# Antibody substitutions against an ASCH domain-containing protein

Target, an ASCH domain-containing protein from Bacillales: MEHKMRLYDKPFQLMLAGTKTVEIRLNDEKRQAVQNGDTIQFTNLENADQSFKVEVLERVQFDSFQELLKYYDNEEIGVPEDYQLSQKLAEIYQIYSQAEELEYGAVSFRVKRIE

Starting antibody Fv (heavy chain H: and light chain L:, each numbered sequentially): VH: EVQLVESGGGLVQPGGSLRLSCAASGFTFSEFDMNWVRQAPGKGLEWVGEILIKKLGDTTHYAESVKGRFTISRDDSKNSLYLQMNSLKTEDTAVYYCARKPKLPDDDYPPEDLKQPWGQGTTVTVSS VL: DIVMTQTPLSLSVTPGQPASISCKSSQSYLYLSGRMPINWVLQKPGQSPQRLIYEVFFRDSGVPDRFSGSGSGTDFTLKISRVEAEDVGVYYCMQQGVISTFGQGTKLEIK

Predicted complex (target, then binder):
Amino acid sequence: MEHKMRLYDKPFQLMLAGTKTVEIRLNDEKRQAVQNGDTIQFTNLENADQSFKVEVLERVQFDSFQELLKYYDNEEIGVPEDYQLSQKLAEIYQIYSQAEELEYGAVSFRVKRIE
Amino acid sequence: EVQLVESGGGLVQPGGSLRLSCAASGFTFSEFDMNWVRQAPGKGLEWVGEILIKKLGDTTHYAESVKGRFTISRDDSKNSLYLQMNSLKTEDTAVYYCARKPKLPDDDYPPEDLKQPWGQGTTVTVSS
Amino acid sequence: DIVMTQTPLSLSVTPGQPASISCKSSQSYLYLSGRMPINWVLQKPGQSPQRLIYEVFFRDSGVPDRFSGSGSGTDFTLKISRVEAEDVGVYYCMQQGVISTFGQGTKLEIK
């Protein structure tokens, strides 16, 4: 029911501030275990003394990051308003290979800060 | 103790072929993606390519300078990484290193998995 | 492909003095994960390369705290607060991803 994850400072601060409400990940085995109603404790990877907890309001699975990125507004996922889909995909595929996307798929967690 | 040991370097003529090996020990080889990196004499480091784990289809990616001529493979039962080099050019003359691709820090990996160990290198000379 | 451009390409430093090496990326900071996959690698004379800094800020274990990394966007810096004789070598910035790219290298020498 409680999961632990880390965020780099930028998405950490955006989620803490409440402007980023959707986290996106590769739907690997660890993310497959996260269900609606579960809690996630996020720790700031760049400052381990900082953390907060969220409740997972809605888990949505996608076959691809393209489908996921078309589903959400830029603000919800913590990306500048003027980013185009091609720019977002270029960022994703610099981190995750298309082989990983094919094997696992993508997942989103709509979250609400608690504590 | 993590160790990576390259072998198979030598002298070869332009247009020839050579196969390099990298023997891994001290970690679960099958759980890590692997890299090849090279360094021409007196020059900087150049990434050559990578191979992903078997769960991801042993998928490979290459630098443009070697694409179509070099092939990376792995044998998890032997803890070994390979580089098949065909149609060699004088520009391929370099010390070749294998390196482990580290896990990312944004997940719950052990600290040892975040390290990027390198081998000592093997020398390939392409000369007529 | 992403291009990594280092300045200076050569640096001569009096022992005990600070040193600073700049690296510019042709691609900007990643927003979706917040990752900045910028590493610093040292190759000492006659040795294999060794990573010093990963993900812009994080020192590998055993790396002295006189080494620090900083930056964001396209601009990244490696600083050595007090250069020692053992710091001689070539420093590379590196973008690590599905395709990886090294900068040209900065040779650090003692005056």

None of these antibodies has been made or assayed, so all structures and binding effects are predictions.

## Mutant 1

Problem: H:Pro105 in CDR-H3 rests on target Leu45, and its backbone hydrogen-bonds to target Arg6. Briefly, how does H:Pro105Leu change binding?

Solution: It leaves predicted binding about as is, and proline stays. Leucine still reaches target Leu45, but the hydrogen bond and H:Asp108's salt bridge to target Arg6 disappear, suggesting that neither is essential here.

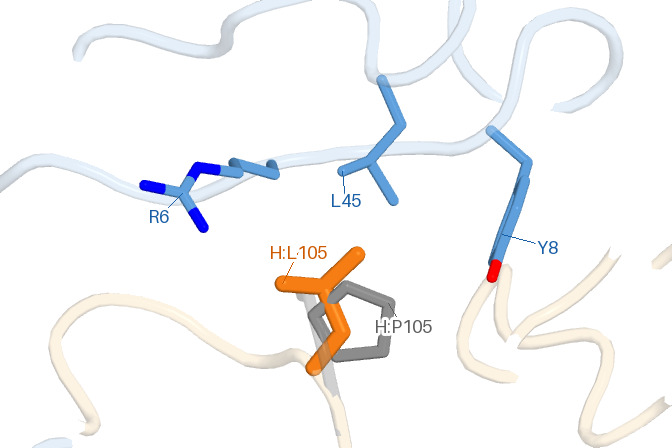
H:Pro105Leu near target Arg6, Tyr8 and Leu45, with the old side chain gray, the new one orange and target residues blue. Only one of the repeated predictions is pictured each time, with dashes for its possible hydrogen bonds; the discussion ignores those that don't recur across predictions.

## Mutant 2

Problem: L:Tyr29 in CDR-L1 contacts target Lys10, and L:Val98 in CDR-L3 contacts target Ser97. Would L:Tyr29Gly with L:Val98Ala bind better or worse than the working design?

Solution: Worse, by prediction. Glycine only grazes target Tyr83 and Glu91, and alanine makes no lasting contact. Shrinking both residues probably removes useful packing.

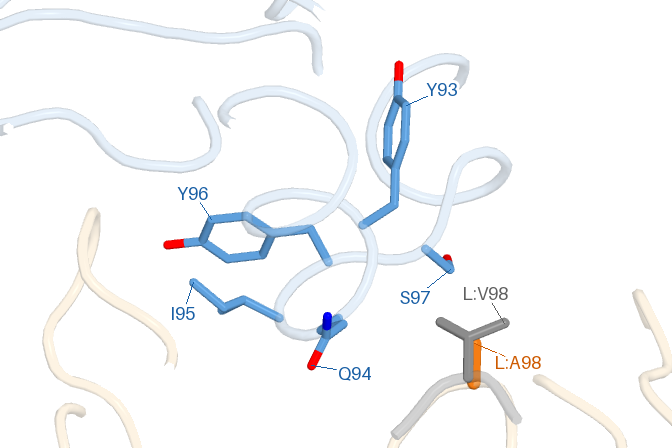
L:Val98Ala beside target residues Tyr93 through Ser97.

## Mutant 3

Problem: L:Gly34 in CDR-L1 lightly brushes target Tyr8 and Pro11. Does L:Gly34Ser hurt binding?

Solution: No, it helps predicted binding and joins the working design. Serine hydrogen-bonds to target Tyr96, while L:Ser33 settles against target Ile95 and L:Met36 against target Tyr8. The new bond and a less flexible backbone may steady the loop.

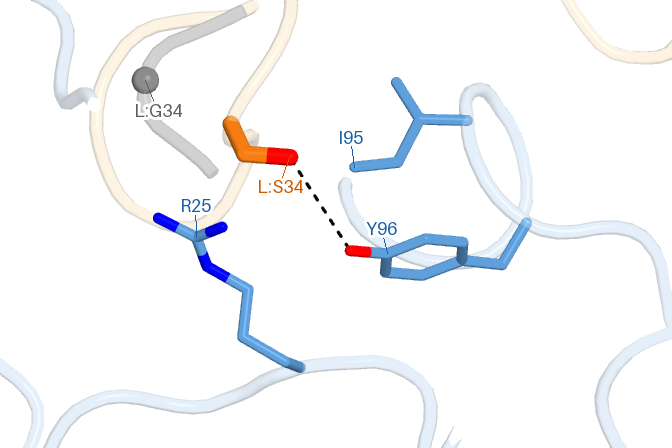
L:Gly34Ser near target Arg25, Ile95 and Tyr96, with the old binder overlaid on the new pose.

## Mutant 4

Problem: L:Ile99 in CDR-L3 just reaches target Gln94. How does L:Ile99Leu change binding?

Solution: Modelled binding stays about the same, so isoleucine remains. Leucine finds no persistent partner, and this peripheral position seems indifferent to the two isomers.

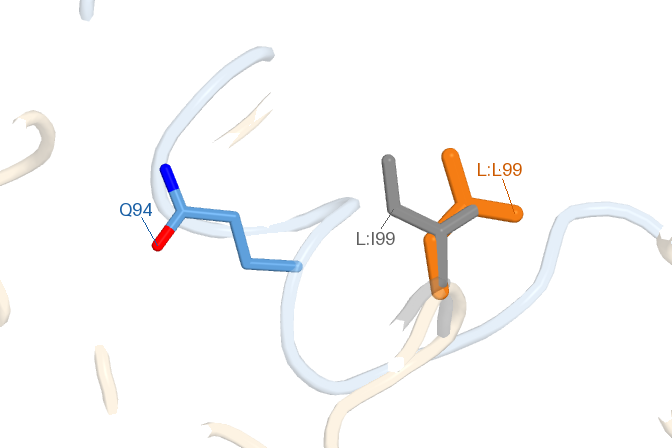
L:Ile99Leu near target Gln94.

## Mutant 5

Problem: In CDR-L1, L:Leu32 nestles among target Ile77, Val79, Lys88 and Ile92, its backbone hydrogen-bonded to target Glu91. L:Arg35 lies against target Ile95. Would L:Leu32Gln with L:Arg35Tyr bind better or worse?

Solution: The prediction is far worse than for the working design. Tyrosine retains the contact with target Ile95, but glutamine loses leucine's partners. A polar amide probably suits that largely hydrophobic pocket poorly, although neither substitution is tested alone.

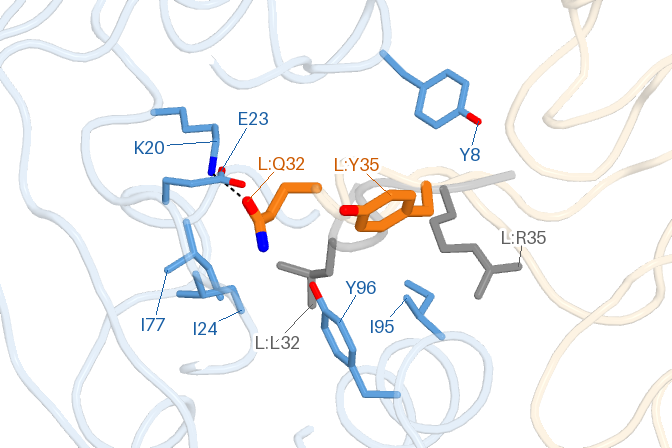
L:Leu32Gln and L:Arg35Tyr with target residues including Ile24, Ile77 and Ile95.

## Mutant 6

Problem: L:Ser34 hydrogen-bonds to target Tyr96, and L:Arg35 touches target Ile95. L:Val98 lies along target Gln94, Tyr96 and Ser97, pairing backbones with the glutamine. Do L:Ser34Gly, L:Arg35Leu and L:Val98Asn together hurt binding?

Solution: Yes, they hurt predicted binding badly. Serine's bond disappears and leucine makes only glancing contact. Asparagine still touches target Ser97 but trades the backbone pairing for a hydrogen bond to target Tyr93's backbone. Reversing mutant 3 likely explains part of the loss.

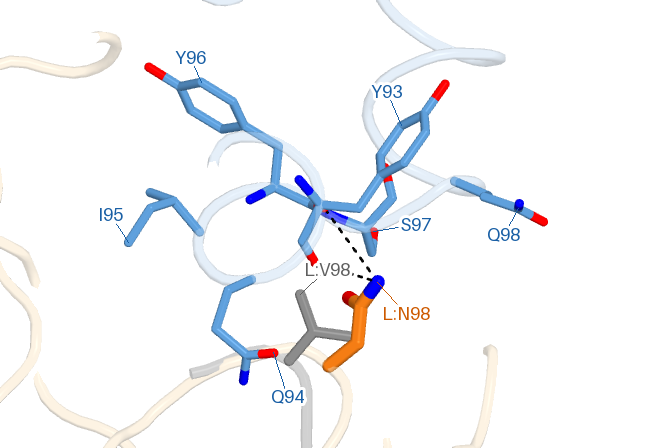
L:Val98Asn beside target residues Tyr93 through Gln98.

## Mutant 7

Problem: L:Leu32 occupies the pocket around target Val79 and Ile92, and L:Ser33 touches target Ile95. How does L:Leu32Asn with L:Ser33Tyr change binding?

Solution: It sharply erodes predicted binding, and the antibody shifts on the target. Asparagine merely skims target Pro11, while tyrosine meets target Ile24 and Val79. As in mutant 5, replacing leucine with an amide is the likely problem, though the bulky tyrosine may contribute.

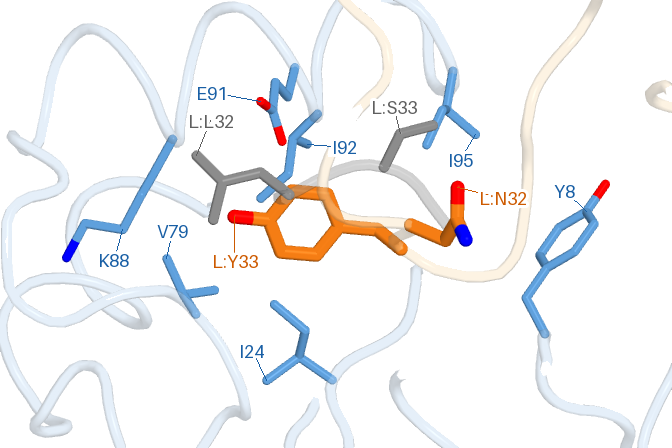
L:Leu32Asn and L:Ser33Tyr with target Ile24, Val79 and Ile92, the old binder overlaid on the new pose.

## Mutant 8

Problem: H:Asp108 in CDR-H3 now only grazes target Arg6, L:Gln27 in CDR-L1 contacts target Ala90 and Gln94, and L:Leu32 sits in its pocket. Would a mutant combining H:Asp108Phe, L:Gln27Tyr and L:Leu32Ile bind better or worse?

Solution: It is predicted to bind worse. Phenylalanine gains packing and a backbone hydrogen bond with target Lys30, and tyrosine adds contact with target Glu91. Isoleucine keeps most pocket contacts but loses target Ile77. Its branching may fit less well, but the three effects cannot be separated.

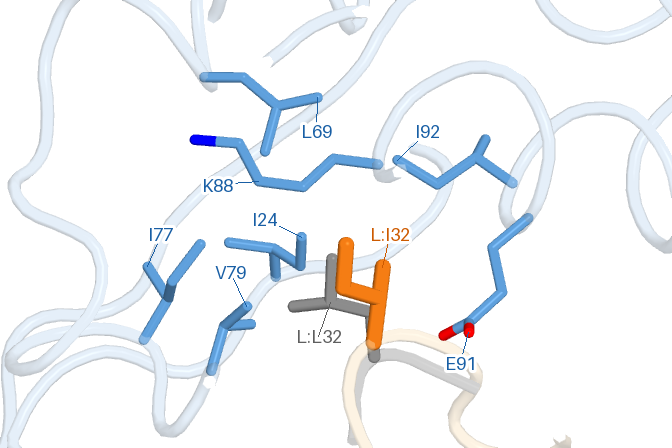
L:Leu32Ile amid target Ile77, Val79, Lys88, Glu91 and Ile92.

## Mutant 9

Problem: H:Lys55 in CDR-H2 forms a salt bridge with target Glu29 and hydrogen-bonds to target Tyr104. L:Tyr31 in CDR-L1 covers target Lys10, Val79, Pro80 and Tyr83, its backbone bonded to target Glu91. Does H:Lys55Gln with L:Tyr31Thr hurt binding?

Solution: Yes, computed binding suffers greatly. The neutral glutamine turns to target Gln98, and threonine scarcely reaches target Glu91. Losing the charge pair, the broad aromatic surface or both probably explains the decline.

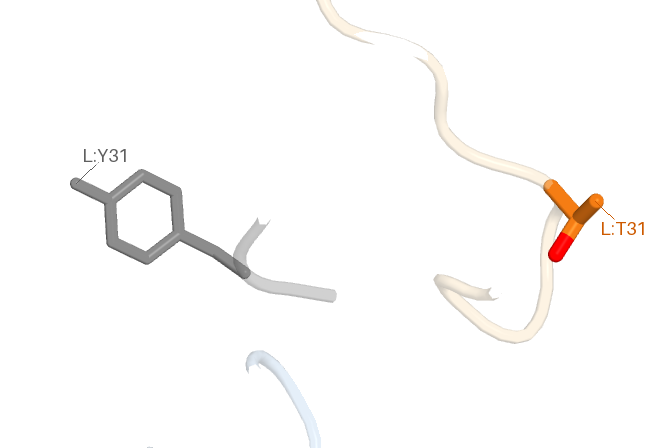
L:Tyr31Thr, with the old binder overlaid on the new pose.

## Mutant 10

Problem: L:Ser34 hydrogen-bonds to target Tyr96, and L:Phe57 in CDR-L2 leans on target Tyr8 and Glu46. How does L:Ser34Lys with L:Phe57Arg change binding?

Solution: It erodes predicted binding. Lysine gains packing and a salt bridge to target Glu23, but approaches the positively charged target Arg25. The new arginine makes little contact. Repulsion or lost aromatic packing may outweigh the gains.

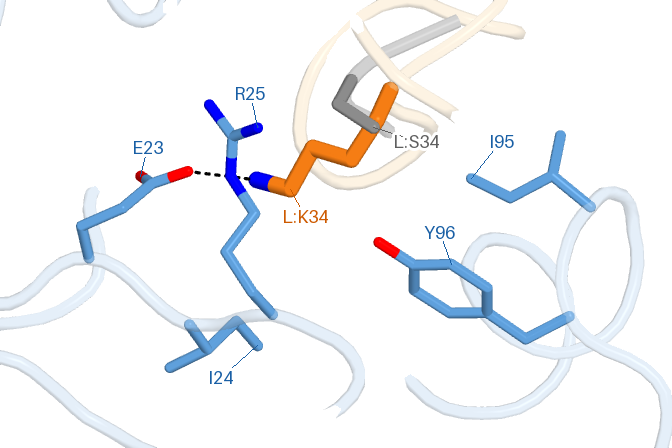
L:Ser34Lys among target Glu23, Ile24, Arg25, Ile95 and Tyr96.

## Mutant 11

Problem: Neither H:Asp33 in CDR-H1 nor H:Leu104 in CDR-H3 consistently touches the target. Would H:Asp33Lys with H:Leu104Phe bind better or worse than the working design?

Solution: Better, by prediction, and both are carried forward. Lysine forms a salt bridge with target Glu100, while phenylalanine finds no stable partner. The charge reversal is the likelier cause, though it is not tested alone.

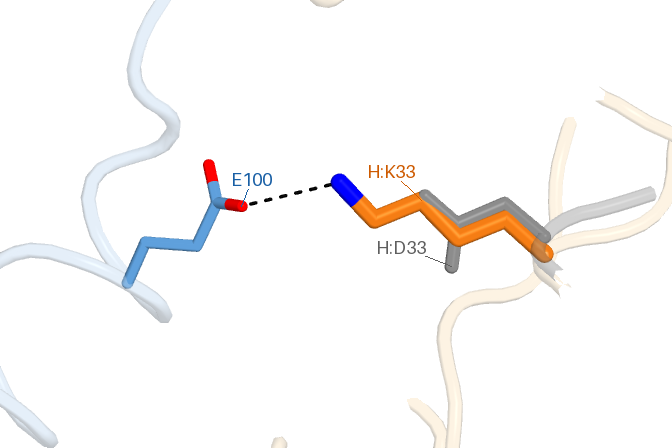
H:Asp33Lys beside target Glu100.

## Mutant 12

Problem: L:Ser34 touches target Arg25 and hydrogen-bonds to target Tyr96, while L:Val98 lines target Gln94 through Ser97. Does L:Ser34Gly with L:Val98Ile hurt binding?

Solution: Yes, predicted binding falls steeply. Isoleucine preserves the backbone pairing and most of valine's packing, but glycine loses both of serine's partners. Together with mutants 3 and 6, this points to the missing serine, although isoleucine's extra bulk could matter too.

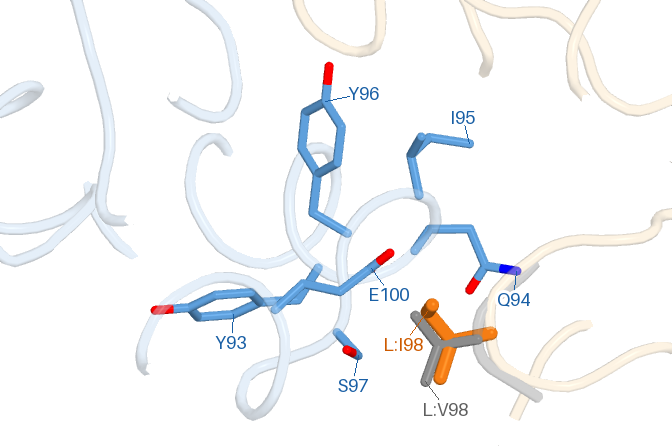
L:Val98Ile near target Tyr93 through Ser97 and Glu100.

## Mutant 13

Problem: H:Leu52 in CDR-H2 skims target Ser97 and Ala99, and H:Pro105's backbone bonds to target Arg6. L:Arg35 rests on target Ile95 and hydrogen-bonds to its backbone. How do H:Leu52Asn, H:Pro105Leu and L:Arg35Val together change binding?

Solution: They boost predicted binding, and all three enter the working design. Valine keeps a hydrophobic contact with target Ile95, while the other two hardly touch the target. However, H:Asp106 gains salt bridges with target Arg6 and Arg25, so the benefit may be indirect. No single substitution can be credited, and H:Pro105Leu alone is neutral in mutant 1.

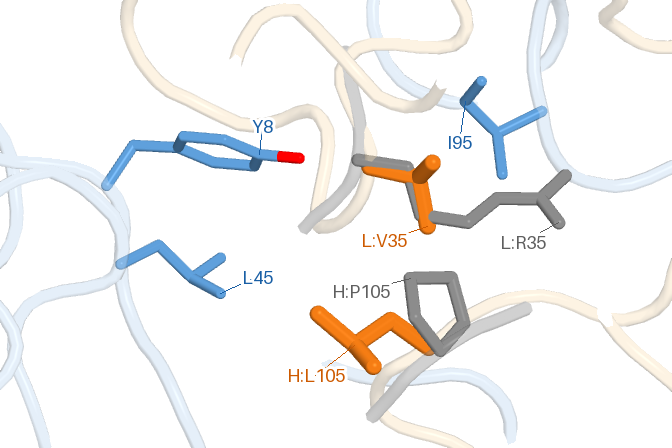
L:Arg35Val and H:Pro105Leu with target Tyr8, Leu45 and Ile95.

## Mutant 14

Problem: H:Lys33 forms a salt bridge with target Glu100. Would H:Lys33Arg bind better or worse than the working design?

Solution: Worse in the model, so lysine stays. Arginine keeps the bridge, so local contacts do not explain the result. Elsewhere, H:Asp106 leaves target Arg6 and approaches the like-charged target Asp28, a possible indirect cost.

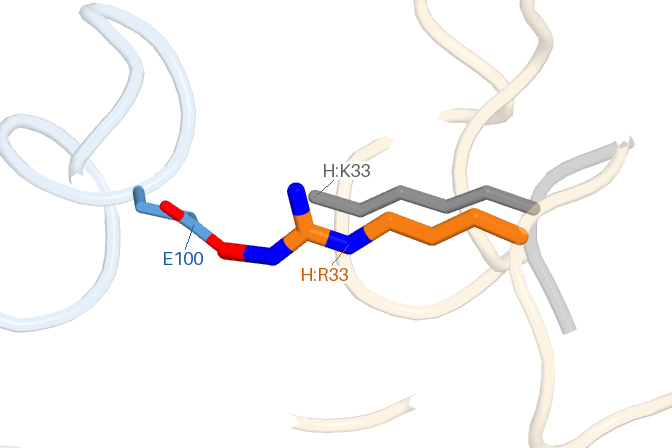
H:Lys33Arg beside target Glu100.

## What the predictions favor

The best design is mutant 13, predicted to bind far better than the start, with a confidently modelled interface. It carries H:Asp33Lys, H:Leu52Asn, H:Leu104Phe, H:Pro105Leu, L:Gly34Ser and L:Arg35Val.

Final sequence: VH: EVQLVESGGGLVQPGGSLRLSCAASGFTFSEFKMNWVRQAPGKGLEWVGEINIKKLGDTTHYAESVKGRFTISRDDSKNSLYLQMNSLKTEDTAVYYCARKPKFLDDDYPPEDLKQPWGQGTTVTVSS VL: DIVMTQTPLSLSVTPGQPASISCKSSQSYLYLSSVMPINWVLQKPGQSPQRLIYEVFFRDSGVPDRFSGSGSGTDFTLKISRVEAEDVGVYYCMQQGVISTFGQGTKLEIK

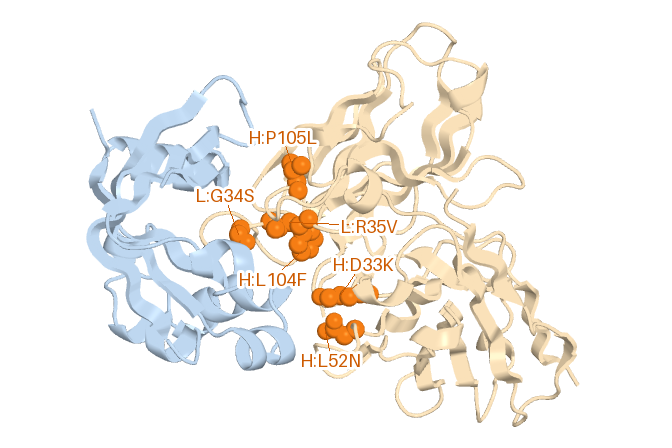
The final complex, with the target pale blue, the binder pale orange and side chains that differ from the start as orange spheres.

On the light chain, the clearest preference is for small, polar L:Ser34, which hydrogen-bonds to target Tyr96. Combined substitutions also suggest keeping hydrophobic L:Leu32 against target Val79 and Ile92, aromatic L:Tyr31 over target Pro80 and Tyr83, aromatic L:Phe57 on target Tyr8, and compact L:Val98 along target Gln94 through Ser97. L:Val35 suffices to contact target Ile95.

On the heavy chain, the predictions favor complementary charges: H:Lys33 and H:Lys55 opposite target Glu100 and Glu29, and H:Asp106 through H:Asp108 facing target Arg6, Arg25, Lys30 and Arg31.

They disfavor arginine in place of H:Lys33, glycine in place of L:Ser34, and combinations that put an amide in place of L:Leu32 or strip aromatic rings from the light chain's contact surface.